# Side-chain edits to a minibinder against an archaeal PIN-domain protein

The target is a PIN-domain nucleic acid-binding protein from Euryarchaeota.

Target sequence: MLTVVADTGAVISLALSGLFGICHKHFKIIIGEKITEELKEISSTDDDLGKAAEEVLGVIEIKSAGKNFITGEDEALELLKMTEADLLISDDIRFVKKHRENEKISFSVVLFGILLKRNIITKKDFLNAVDAMFMKRGWEENLIYLVAKNMLEEDLLC

Starting binder: GEEAKEKFKEILDKIEEKGLKSLKAVFDFLEEQIDEYSKDDPEIGKELLDYSEDFMVKLKALRFFMGEDFIKSLRKIGKSFYEEYVLKQ

All structures and binding changes described here are computational predictions rather than experimental observations.

## Round 1: E31K, F65M and E84N

On the binder, Glu31 forms a salt bridge with target Arg100, Phe65 packs against Val110, Gly113, Ile114, Met151 and Leu157, and Glu84 lies near the like-charged Glu153. With all three replaced, the modelled interface deteriorates sharply. Lys31 pairs with target Glu101 instead, Asn84 makes little contact, and Met65 loses Val110 and Ile114. Reduced hydrophobic packing may contribute, but no edit is isolated.

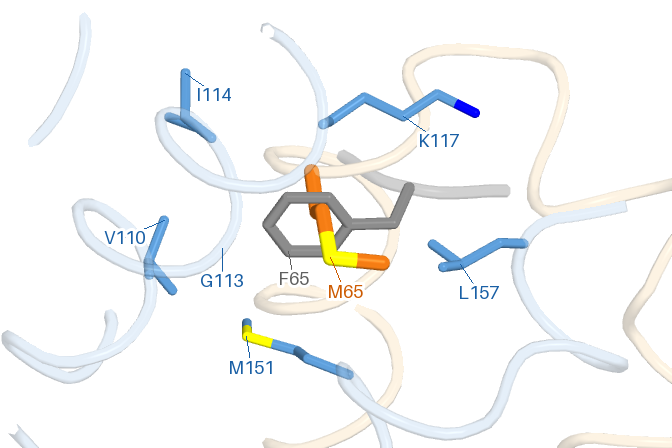
F65M beside Val110, Gly113, Ile114, Met151 and Leu157, with the old side chain gray, the new one orange and target residues blue. Here and below, any dashes link polar atoms that lie close in one sampled model; some don't hold up in repeat predictions, and the text doesn't count them.

## Round 2: R63E and I77E

Binder Arg63 pairs with target Glu103, and Ile77 rests on Leu156. Turning both into glutamate has a strongly negative predicted effect. The model cannot place the variant reliably, so repulsion from Glu103 and a charge at a hydrophobic contact are only possible explanations.

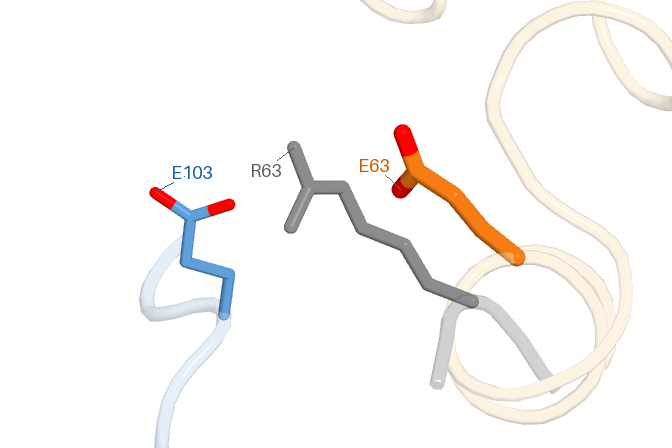
R63E with target Glu103.

## Round 3: M56Q, V57Y and R63K

Binder Met56 leans on target Arg100, Val57 sits among Val96, Lys97, Phe107 and Leu143, and Arg63 pairs with Glu103. This variant ranks far worse, again without a dependable binding arrangement. Since lysine preserves the charge at 63, crowding by Tyr57 is a plausible but unproven cause.

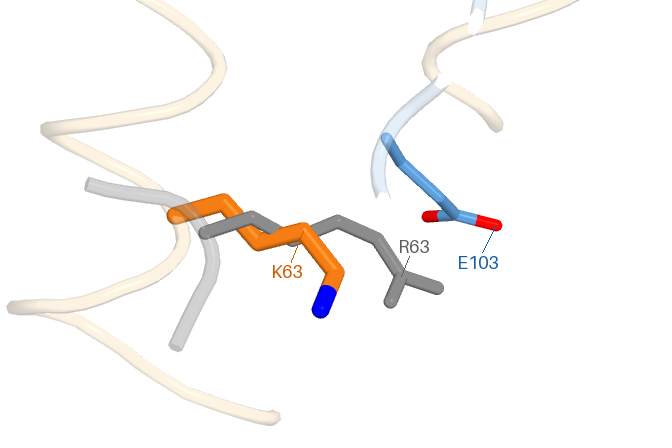
R63K near target Glu103, with the variant laid onto the earlier design's pose.

## Round 4: I77Y

The binder's Ile77, which contacts target Leu156, now changes alone. Predicted affinity decreases steeply. Tyr77 packs against and hydrogen-bonds to Glu154, but the binder loses its Glu31–Arg100 and Glu53–Lys97 salt bridges. In this background, accommodating the ring may disturb distant contacts.

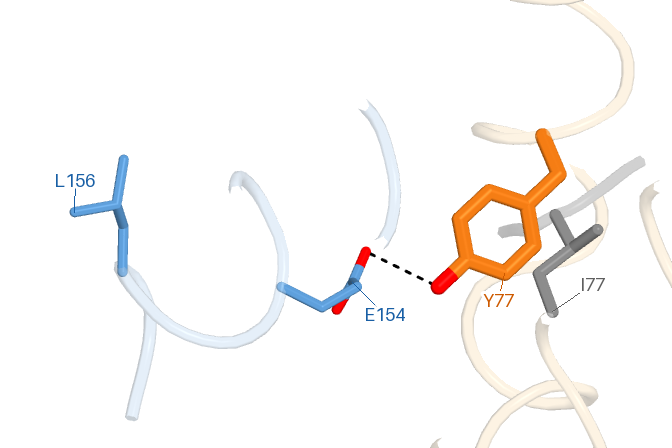
I77Y with target Glu154 and Leu156.

## Round 5: K58F

Lys58, on binder helix 3, touches target Val147 and hydrogen-bonds to Asn150. With phenylalanine here, the modelled interface improves, and the variant becomes the current lead. The ring lies against Leu143, Leu146, Val147 and Asn150, while binder Ala61 also reaches Val147. This largely nonpolar helix face probably suits a hydrophobic side chain better than a charged one.

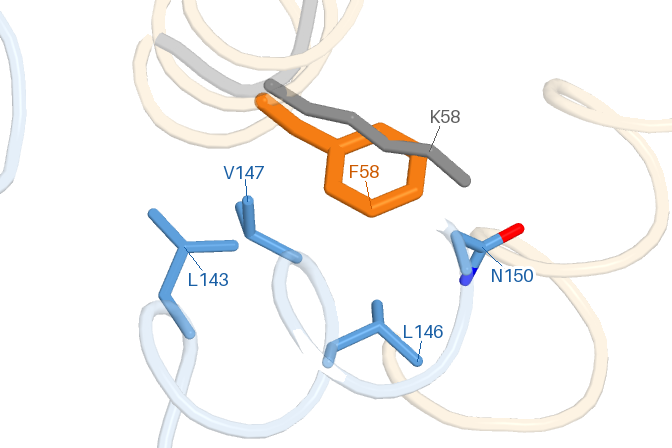
K58F with target Leu143, Leu146, Val147 and Asn150.

## Round 6: E53M and V57A

In the current lead, Glu53 packs along target Lys97 and Arg100, forming a salt bridge with the latter, while Val57 touches Val96, Lys97, Phe107 and Leu143. The pair of edits ranks about the same and is not kept. Met53 preserves the packing without the charge, whereas Ala57 reaches only Phe107. The edits could be individually neutral or could offset each other.

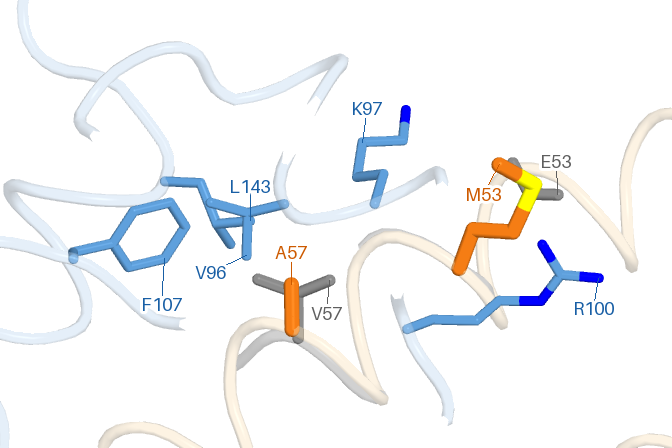
V57A and E53M with target Val96, Lys97, Arg100, Phe107 and Leu143.

## Round 7: F58I, F64I and F81Y

Binder Phe58 covers the target patch from Leu143 to Asn150, Phe64 touches Leu87, Glu103, Lys104, Ser106 and Val110, and Phe81 grazes Leu143 and Leu146. Predicted affinity is essentially unchanged, so the current lead stays. Ile58 retains Leu143 and Leu146, Ile64 retains Leu87 and Val110, and Tyr81 has no lasting contact. Preserving these hydrophobic contacts may be enough.

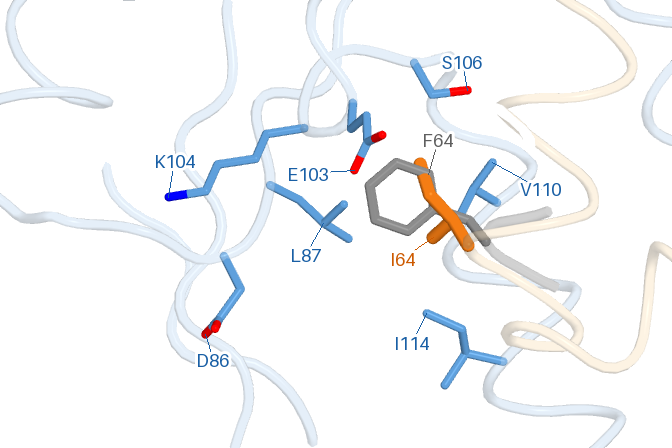
F64I with target Leu87, Glu103, Lys104, Ser106 and Val110.

## Round 8: F81R

Arginine replaces binder Phe81, which only brushes target Leu143 and Leu146. The edit is expected to hurt considerably. Arg81 gains a salt bridge to Glu153, but binder Phe58 loses Leu143 and Val147. The aromatic ring at 81 may support neighbouring hydrophobic packing, which the new ion pair cannot replace.

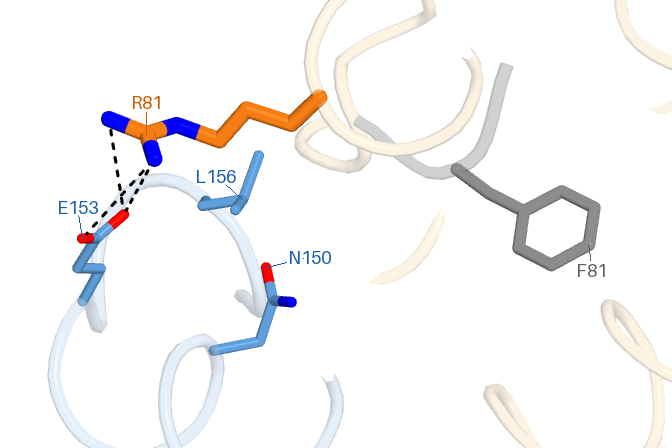
F81R with target Asn150, Glu153 and Leu156, with the old binder laid onto the new pose.

## Round 9: Y85I

Tyr85, on binder helix 4, packs against target Leu143 and Leu146. Substituting isoleucine has a negative predicted effect. Ile85 touches only Leu146, suggesting that the shorter, branched side chain cannot span both leucines.

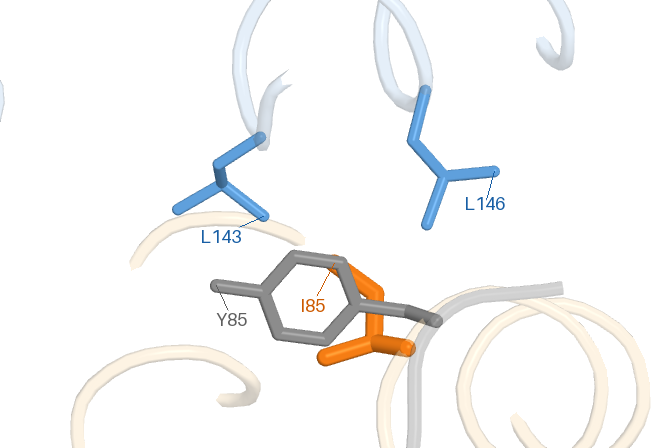
Y85I with target Leu143 and Leu146.

## Round 10: R75K

Binder Arg75 has no persistent contact with the target. Exchanging it for lysine leaves the modelled interface much as it was, and the edit is not retained. Lys75 likewise makes no lasting contact and keeps the same charge.

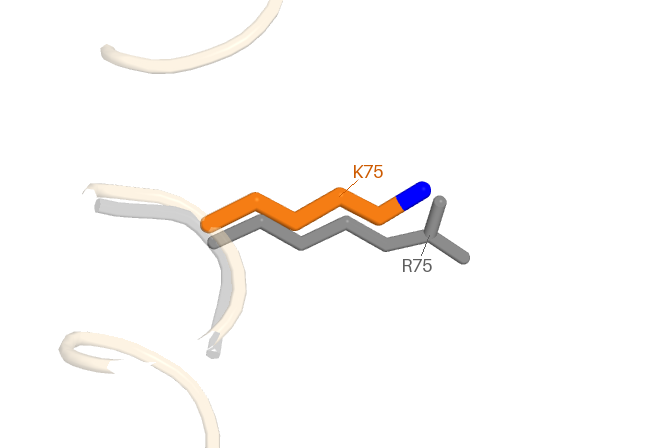
R75K, with no target residue close enough to be drawn.

## Round 11: E53M and I77Y

Binder Glu53 still lies along target Lys97 and pairs with Arg100, while Ile77 has no stable contact in the current lead. Predicted affinity increases, and both edits are carried forward. Met53 packs on Lys97 and Arg100, presumably against their aliphatic stems. Tyr77 packs on Asn150 and Glu154 and hydrogen-bonds to the latter. Because I77Y alone ranked far worse in round 4, its effect probably depends on Phe58, Met53 or both.

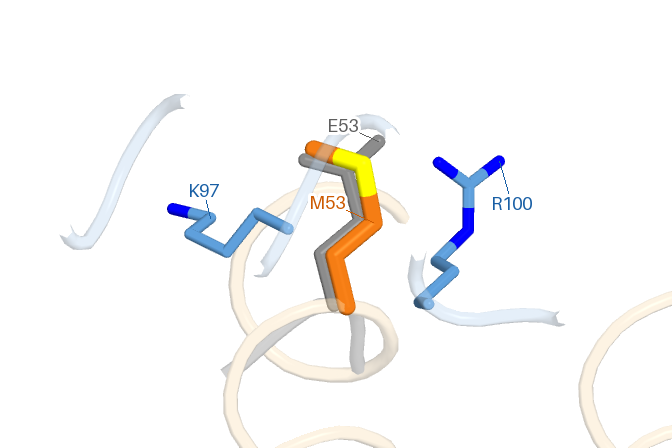
E53M with target Lys97 and Arg100.

## Round 12: F58L, Y77K and S80H

Binder Phe58 spans target Leu143, Leu146, Val147 and Asn150, Tyr77 engages Asn150 and Glu154, and Ser80 hydrogen-bonds to Asn150. The variant ranks far worse than the current lead. Lys77 forms hydrogen bonds with Asn150 and a salt bridge with Glu154, but His80 makes only glancing contact, and Leu58 loses both target leucines. Ile58 kept those leucines in round 7, so their loss may matter, although the edits cannot be separated.

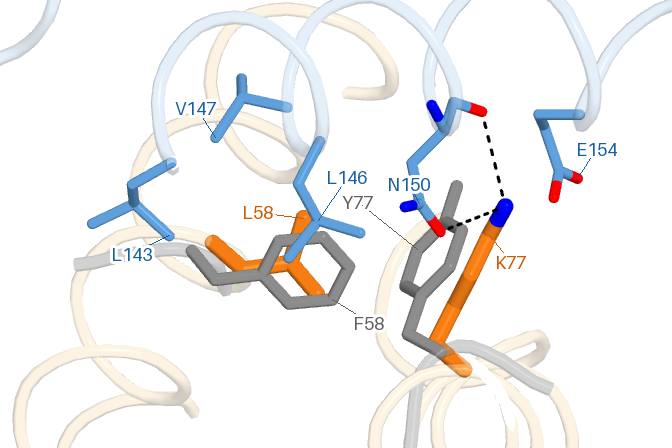
F58L and Y77K with target Leu143, Leu146, Val147, Asn150 and Glu154.

## Round 13: E31K, M53W and M56W

Binder Glu31 sits near the like-charged target Glu101, Met53 touches Lys97 and Arg100, and Met56 touches Arg100. The predicted effect is neutral, and none of the edits is kept. Both tryptophans pack on Arg100, and Trp56 hydrogen-bonds to its backbone, but Trp53 loses Lys97 and Lys31 finds no steady partner. This region seems to tolerate bulk without rewarding it.

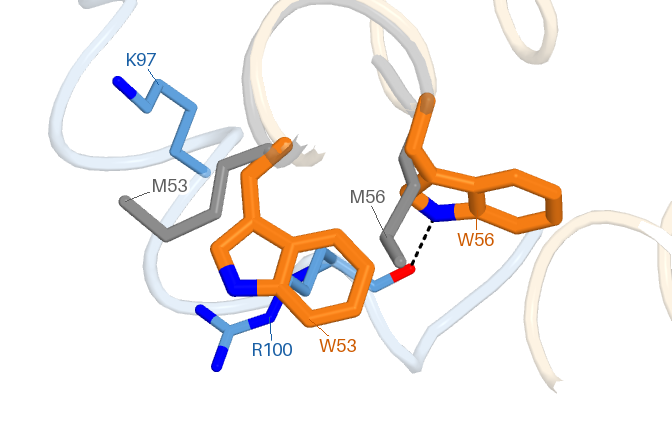
M53W and M56W with target Lys97 and Arg100.

## Round 14: F27N, F65M and E84D

Binder Phe27 skims target Arg100, Phe65 contacts Gly113, Met151 and Glu154, and Glu84 packs on Leu146 and pairs with Lys149. Together, the edits are expected to help, and they enter the current lead. Asn27 makes no stable contact, Asp84 keeps the salt bridge, and Met65 reaches Leu116 and Lys117 as well as Gly113 and Met151. Flexible methionine may fit this surface better, but F65M was also part of the sharp decline in round 1, so it cannot take the credit alone.

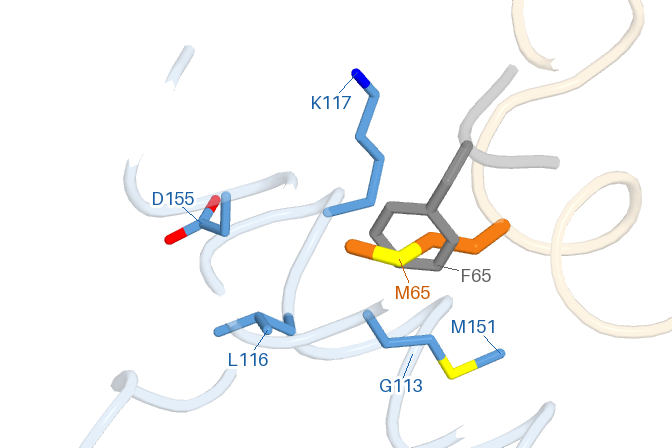
F65M with target Gly113, Leu116, Lys117 and Met151, with the old binder laid onto the new pose.

## Round 15: V57L and Y85F

Binder Val57 contacts target Val96, Lys97, Phe107 and Leu143, and Tyr85 covers Leu143 and Leu146. Predicted affinity holds roughly steady, so the current lead stands. Leu57 keeps the valine's contacts and adds Arg100. Phe85 still spans both leucines, suggesting that the ring matters more than the hydroxyl.

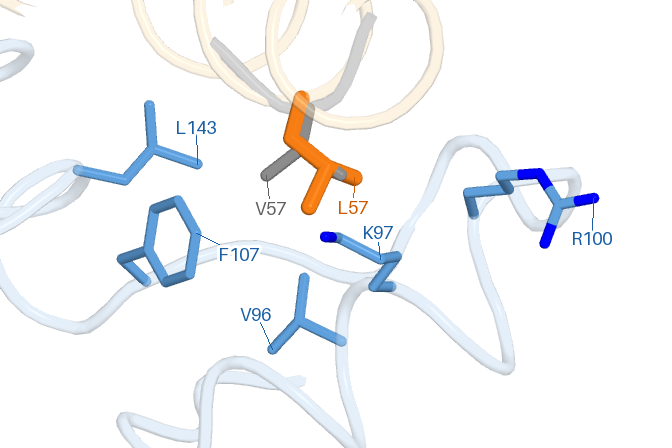
V57L with target Val96, Lys97, Arg100, Phe107 and Leu143.

## The final design

The best design carries F27N, E53M, K58F, F65M, I77Y and E84D. It ranks far better than the starting binder, and its interface is predicted with confidence.

Final binder: GEEAKEKFKEILDKIEEKGLKSLKAVNDFLEEQIDEYSKDDPEIGKELLDYSMDFMVFLKALRFMMGEDFIKSLRKYGKSFYEDYVLKQ

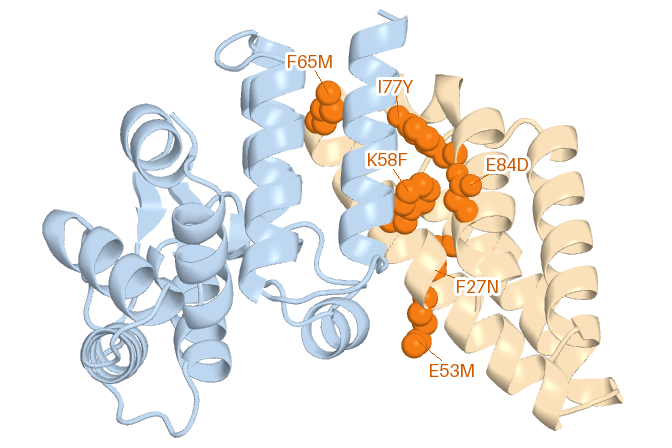
The final complex, with the target pale blue, the binder pale orange and side chains that differ from the start as orange spheres.

## What this target wants from a binder

The predictions favor hydrophobic coverage of target Leu143, Leu146 and Val147, supplied by phenylalanine at binder position 58 and aromatic residues at 81 and 85. Isoleucine at 58 appears tolerable. Elsewhere on helix 3, they favor a modest aliphatic residue at 57 against Val96 and Phe107, a hydrophobic residue at 64 against Leu87 and Val110, and, in the final context, methionine at 53 and 65.

Polar contacts border this core in the final model. Binder Asp50 and Asp54 pair with target Lys97, Arg63 with Glu103, Lys76 with Glu154 and Asp84 with Lys149, while Lys60 hydrogen-bonds to the backbone around Asn102. Tyr77 engages Asn150 and Glu154, but is favored only alongside other edits.

The predictions disfavor arginine at 81, isoleucine at 85 and, more generally, new polar contacts gained at the expense of hydrophobic packing. Tyrosine at 57 and glutamate at 63 or 77 also warrant caution, although they were tested only in combinations.